Q: The target is glutaredoxin from Betaproteobacteria: MTALPGRHLTLYSRAWCHLCEQMRDALEPLMREFGATLEVIDVDADPALVALYDELVPVLVCEGVELCHYRLDAERVRAALVRPRA

The starting antibody, with heavy (HC) and light (LC) chains each numbered sequentially, is: VH: QVQLVQSGGEVKKPGASVKVSCKASGYTFTNYIMSWVRQAPGQGLEWMGWINPYNGTAKYAQKVQGRVSMTIDTHTSTANMELRSLRSDDTAVYYCAKFGRLFSSSDSDGNKSVWGQGTTVTVSS VL: DVVMTQSPLSLPVTLGQPASISCRSSQSLLRSNGNNLLSWFQQRPGQSPRRLIYKGSDRDSGVPDRFSGSGSGTDFTLKISRVEAEDVGVYYCMQSRKSPATFGGGTKVEIK

Predicted structure:
């Protein structure tokens, strides 16, 4: 298994969101395995993000591509984290 | 630094169209939502809509739905707002504003909101 | 649409003294997670708006700590602990709890 240099993932989230907590928990071992970093963005801090993501939270994104929302798609996340850079 | 520079003011007749441009610099243009807000003379601010510059998806306020188009040119880092079938109550200063980070990146300019200088559109007969 | 009402409409202030601006919404801005989806903006004369506060009480990056937001539900307050000359301008509250986002009518702050 060859991990790529630390990739950055973005998780759109909000406080008191059980699906957000579940996705974050499920994501932790994958992030550790690949040495990736995660930035969590509070959609309630931005009216444009509320309008865009309100019903879709949590949403996981890598390099402009949505990998999954609501529930973690481990296969898509792994594929994104091992994919060679262009 | 981060800067939004808008096109110059315009005087239009009712029924005409106007296109306001907003050129971004100093940040990764496709990483942040672009919002459009207007301010009629002596009035408060009114949200018009926003556009995701990565995929071109836009959402408009219901009051202007059907008369407005928001577009993106990533080659020039420019957002455009066109308002058609102008009426006298469309007279306002139109602002673009950088809102809402879309992607995690090494761009260190963060979540700081930035507004353009405003474009005055006057609709009179 | 959610109606946002600000008071006062005009607020003459003395340099170095505190100032307080009120904002009331026609519907609660409190989300079940405890967040109040209310922002405060400042527009200095001849300039574009700038966000000061979001989520009712959180200061935006680079905003001096003399600005503070408080309140919950339908009643919100922006306070300036010591007014400086650069604080002259119009202040707007904005709600983002319900679509479409709506602004208050503004409060003009001026030096006596």
């Amino acid at each position: 298994m060859t991990a790529l240099p630390g990739r950055h993932l973005t998780l759109y989230s909000r406080a008191w969101c059980h699906l957000c907590e579940q996705m974050r928990d499920a994501l932790e071992p994958l992030m550790r395995e690949f040495g990736a970093t995660l930035e969590v963005i509070d959609v309630d801090a931005d009216p444009a993000l509320v309008a865009l993501y309100d019903e879709l939270v949590p949403v996981l994104v890598c390099e402009g591509v949505e990998l999954c929302h609501y529930r973690l798609d481990a296969e898509r996340v792994r594929a994104a984290l091992v994919r060679p850079r262009a | 630094q981060v800067q939004l520079v808008q096109s110059g003011g315009e005087v239009k007749k009712p029924g005409a169209s106007v296109k306001v441009s907003c050129k971004a610099s100093g940040y990764t243009f496709t990483n942040y939502i672009m919002s459009w807000v207007r301010q009629a003379p002596g009035q408060g601010l009114e949200w018009m809509g926003w556009i995701n510059p990565y995929n071109g998806t836009a959402k408009y306020a219901q009051k202007v739905q059907g008369r407005v188009s928001m577009t993106i040119d990533t080659h020039t880092s420019t957002a455009n707002m066109e308002l058609r079938s102008l009426r006298s109550d469309d007279t306002a200063v139109y602002y673009c504003a950088k809102f809402g980070r879309l992607f995690s990146s090494s761009d260190s300019d963060g979540n700081k909101s930035v507004w353009g200088q405003g474009t005055t559109v006057t609709v009179s007969s | 649409d959610v109606v946002m009402t600000q008071s006062p409409l005009s607020l003459p202030v003395t340099l170095g003294q505190p100032a307080s601006i009120s904002c009331r919404s026609s519907q609660s801005l409190l989300r079940s997670n405890g967040n109040n989806l209310l922002s405060w903006f400042q527009q200095r004369p001849g300039q574009s708006p700038r966000r000061l506060i979001y989520k009712g009480s959180d200061r935006d990056s680079g905003v001096p700590d003399r600005f503070s937001g408080s309140g919950s539900g339908t009643d919100f307050t922006l306070k300036i602990s010591r007014v400086e000359a650069e604080d002259v301008g119009v202040y707007y509250c904005m709600q983002s709890r319900k679509s479409p986002a709506t602004f208050g009518g503004g409060t003009k702050v001026e030096i006596k």

A: All structures and binding effects here are inferred by computation, not observed.

Q: What do HC W50S, K59R and S104D do?

A: Predicted affinity is lower, so the start remains the running best. HC W50 rests against target A51, and HC S104 hydrogen-bonds to target T10 and E39. The mutant cannot be placed reliably, but an aspartate beside E39 may be repelled.

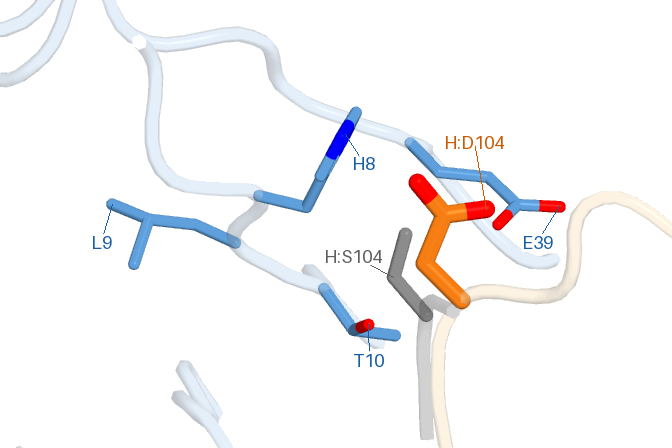
HC S104D on the earlier pose near target T10 and E39, with the old side chain gray, the new orange and the target blue. In every panel, a dashed line is a polar contact in that particular model; a bond that most other predictions lack is treated as absent in the text.

Q: Next are HC F99R, G100L and L102V with LC R31F.

A: The set is computed to be unfavorable and is dropped. No dependable pose emerges. Phenylalanine cannot form LC R31's salt bridges to target D44 and D54, and leucine might crowd HC G100's backbone bond to target D46.

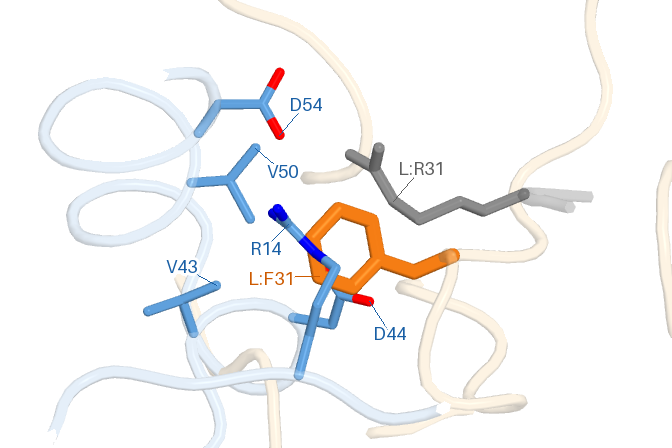
LC R31F on the earlier pose near target R14, D44 and D54.

Q: How about HC Y54N with LC K55I and S96I?

A: The predicted effect is negative, and the start stays. The pose is uncertain, but isoleucine cannot keep LC K55's salt bridge to target D42. The other edits alter side chains lying against target G64 and P47.

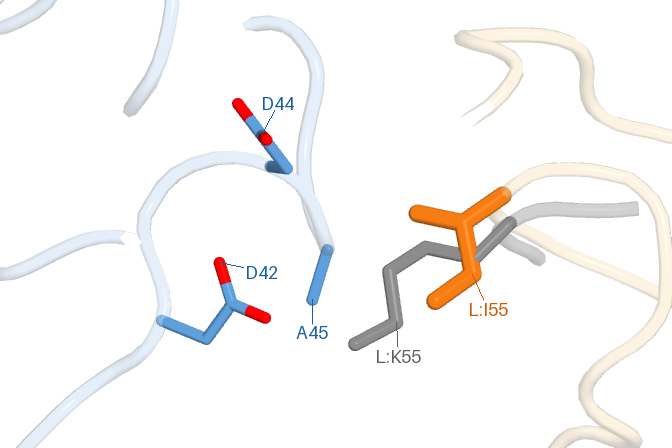
LC K55I near target D42, D44 and A45.

Q: And LC N33Y with K55Y?

A: These are predicted to be tolerated, with about no change, and are not adopted. LC Y33 still touches target W16 but gives up hydrogen bonds to A15 and D44. LC Y55 replaces the salt bridge with hydrogen bonds to target D42 and the A45 backbone, so a neutral donor seems workable here.

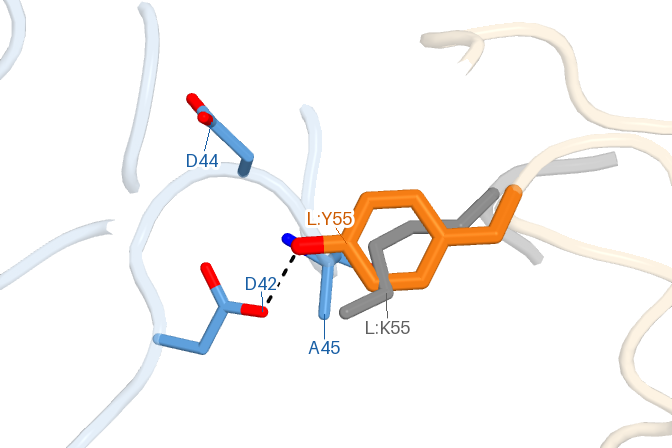
LC K55Y near target D42, D44 and A45.

Q: What follows from HC S35V and R101Q with LC R31S?

A: Predicted affinity is lower, leaving the running best unchanged. HC S35 only grazes target A48, whereas the arginines pair with target acids: HC R101 with E39, LC R31 with D44 and D54. Removing both charges may hurt, though no reliable pose confirms it.

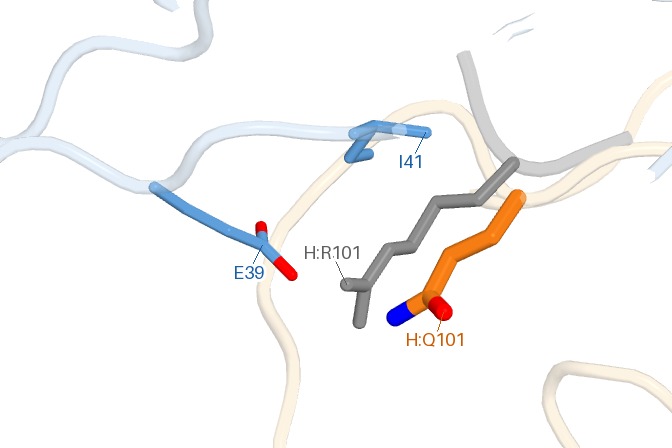
HC R101Q near target E39 and I41.

Q: What about HC M34I, F103Y and N111Y?

A: Predicted affinity is higher, and this becomes the running best. The pose shifts. HC 103 moves from target Y12, V61 and G64 to hydrogen-bond with the backbones of R14, A15 and V40. HC Y111 reaches target E39, where the asparagine had no steady contact, and HC N31 also bonds to E39 as HC R101 loses its salt bridge. HC 34 stays out of contact. Tyrosine's mix of ring and hydroxyl plausibly suits this polar surface, but no edit is isolated.

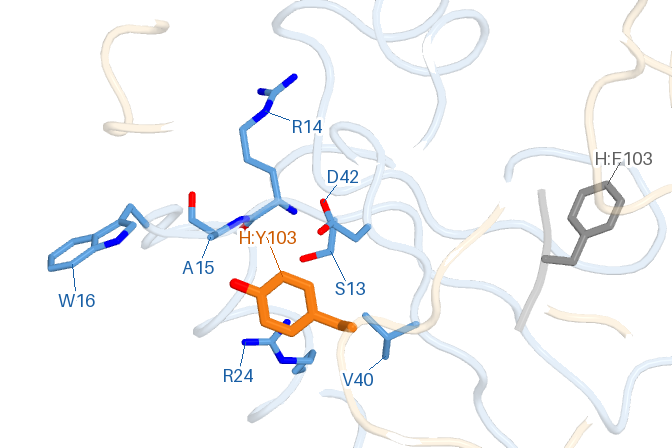
HC F103Y near target R14, A15 and V40, with the old binder laid onto the new pose.

Q: Building on that, what of HC N31Q and LC Y54S?

A: The pair is computed to be unfavorable and is discarded. The longer HC Q31 loses the hydrogen bond to target E39, and the small LC S54 scarcely reaches target A45, which the tyrosine covered. The pose shifts, restoring some starting contacts, apparently without enough compensation.

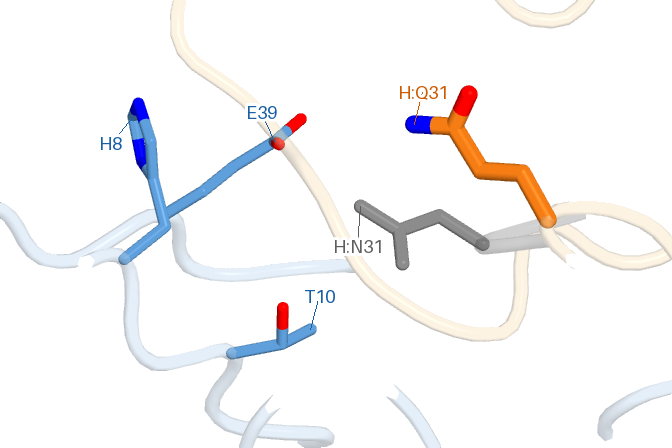
HC N31Q near target H8, T10 and E39.

Q: Consider LC N33D and L37F.

A: These are predicted to be severely damaging and are set aside. LC N33 hydrogen-bonds to target D44 and the A15 backbone, and LC L37 sits against target D44 and V50. With no trustworthy pose, repulsion from D44 and crowding by the ring are only suspects.

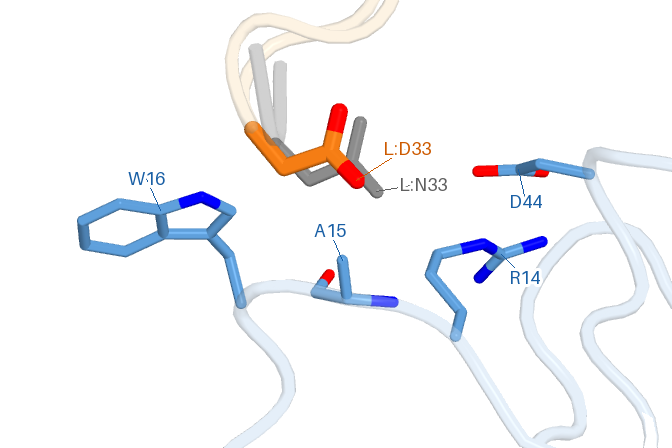
LC N33D on the earlier pose near target R14, A15 and D44.

Q: What happens with HC Y54Q and R101Y?

A: The predicted effect is negative, so neither is kept, and the pose is unresolved. Glutamine removes the flat ring lying on target G64. HC R101 bonds to target D42 through its backbone, which says little about the side chain needed.

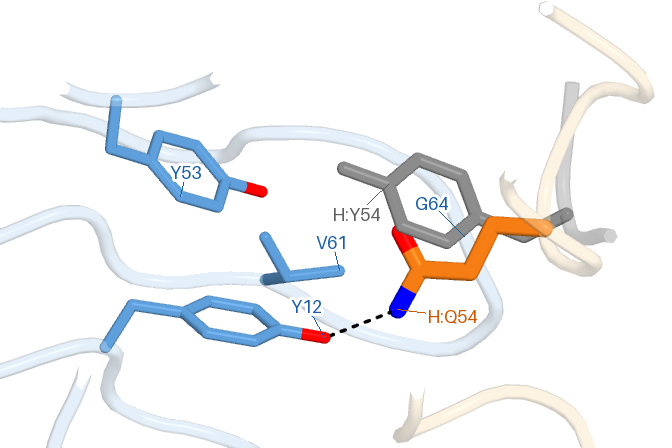
HC Y54Q near target V61 and G64.

Q: And HC I33V, W50V, F99Y and R101K?

A: This set is predicted to be advantageous and becomes the running best. HC V33 adds target L52 to its contacts with A48 and L49, while HC V50 adds A51 to A48 and L52. Compact nonpolar side chains may fit this helix more closely. HC Y99 keeps the packing on target D46 and P47. HC K101 gives up the D42 backbone bond, while HC Y111 gains one. The four edits share the credit.

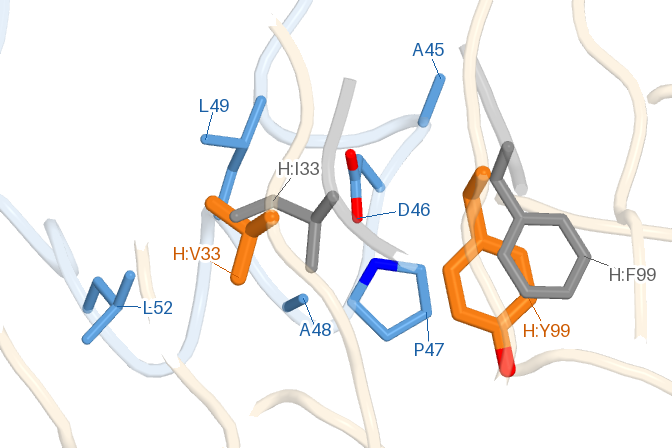
HC I33V and F99Y near target D46, P47, A48, L49 and L52.

Q: How do HC Y32F and S35A with LC R31L fare?

A: Predicted affinity is much lower, and the mutant is dropped. The HC positions lose only glancing contacts. LC R31, despite sitting near positive target R14, forms salt bridges with D44, D54 and E55. Leucine forms none, the likeliest cause.

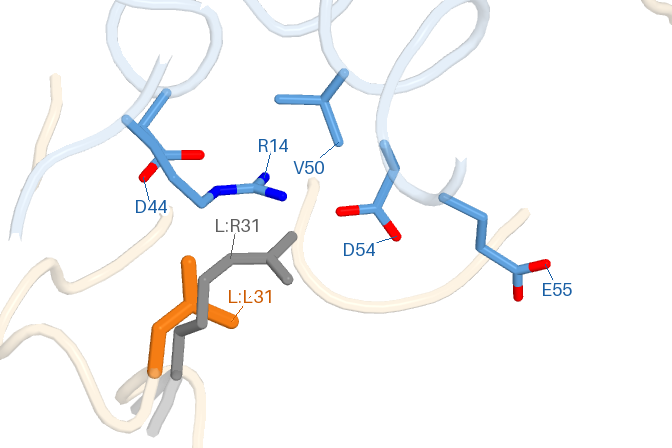
LC R31L near target R14, D44, D54 and E55.

Q: Next come HC K59R and Y99K with LC S96R.

A: They are computed to be strongly unfavorable, so the running best holds. HC K59 bonds to the target A51 backbone, while HC Y99 and LC S96 lie against target P47. Long charged side chains may suit that proline poorly, though the mutant's placement is unclear.

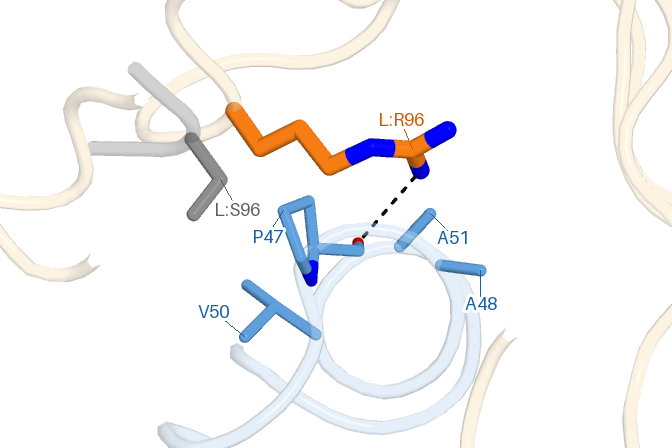
LC S96R near target P47, A48 and A51.

Q: What about HC V50E and K59R with LC L37G?

A: The predicted effect is strongly negative, and none carries forward. No pose is dependable. Glutamate would bring charge to nonpolar target A48, A51 and L52, and glycine removes the side chain covering D44 and V50. HC K59R again has no separate test.

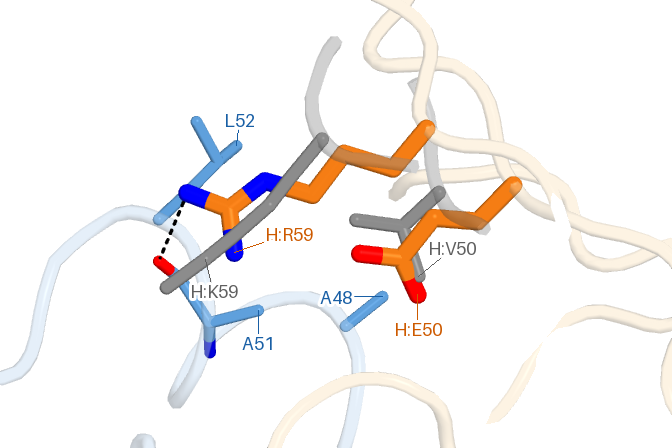
HC V50E and K59R near target A48, A51 and L52.

Q: And HC T30Y with P53L?

A: Predicted affinity is higher, making this the running best. Neither position steadily touches the target before or after, so contacts do not explain the gain.

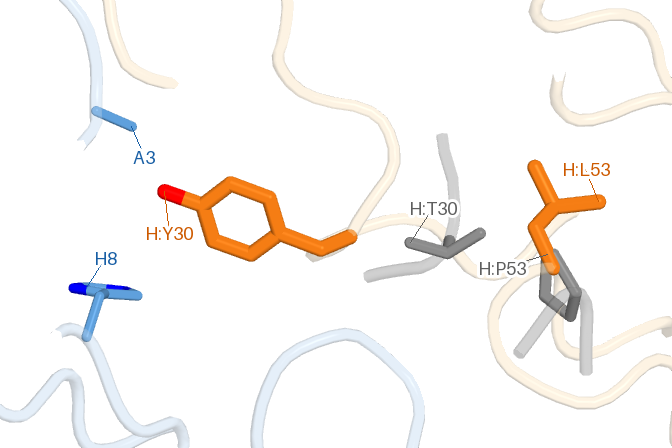
HC T30Y and P53L with target A3 and H8.

Q: What do HC Y99F and Y111A do?

A: They are predicted to be damaging and are not kept. HC F99 still packs on target D46 and P47, but HC A111 loses the D42 backbone bond and the packing on D42 and A45. That points toward position 111, without isolating it.

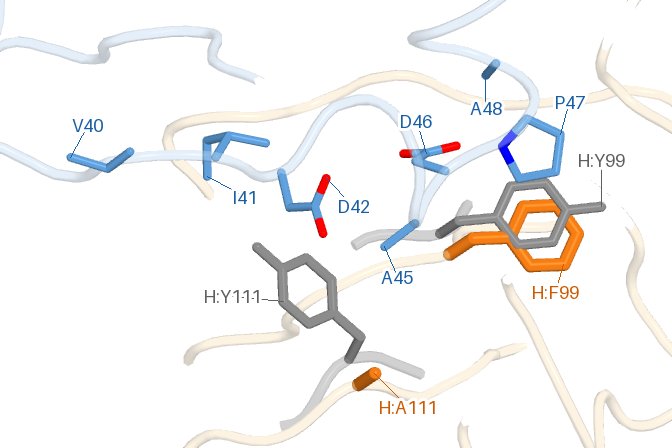
HC Y99F and Y111A near target D42, A45, D46 and P47.

Q: Which design is best overall?

A: The one carrying HC T30Y, I33V, M34I, W50V, P53L, F99Y, R101K, F103Y and N111Y. Its predicted affinity is much higher than the start's, with moderate confidence in the interface. Its sequence is: VH: QVQLVQSGGEVKKPGASVKVSCKASGYTFYNYVISWVRQAPGQGLEWMGVINLYNGTAKYAQKVQGRVSMTIDTHTSTANMELRSLRSDDTAVYYCAKYGKLYSSSDSDGYKSVWGQGTTVTVSS VL: DVVMTQSPLSLPVTLGQPASISCRSSQSLLRSNGNNLLSWFQQRPGQSPRRLIYKGSDRDSGVPDRFSGSGSGTDFTLKISRVEAEDVGVYYCMQSRKSPATFGGGTKVEIK

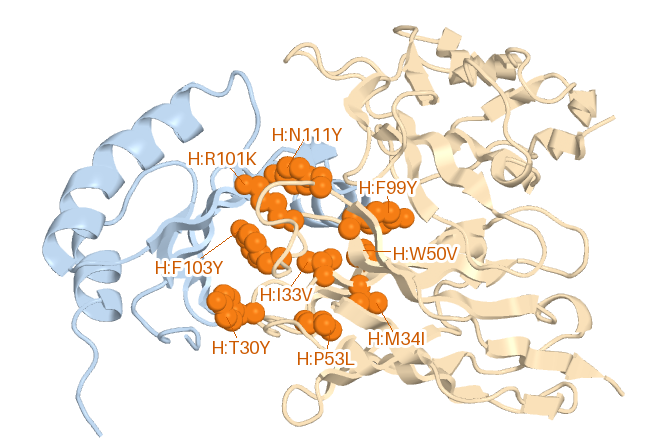
The final complex, with the target pale blue, the binder pale orange and changed side chains as orange spheres.

Q: What does this target want from a binder?

A: The predictions favor positive or hydrogen-bonding partners for its acids: arginine at LC 31 for target E55 and nearby aspartates, asparagines at LC 33 and 35 for D44, and lysine or possibly tyrosine at LC 55 for D42.

They also favor compact nonpolar side chains at HC 33 and 50 against target A48 to L52, and leucine at LC 37 against V50. Rings suit HC 99 at target P47, HC 54 at G64 and LC 54 at A45. Tyrosines at HC 103 and 111 supply packing and hydrogen bonds at target E39 and D42.

Since edits came in groups, the cautions are inferences: avoid removing LC R31's charge, putting acids beside target E39 or D44, placing charges against P47 or the nonpolar helix face, and trimming HC Y111.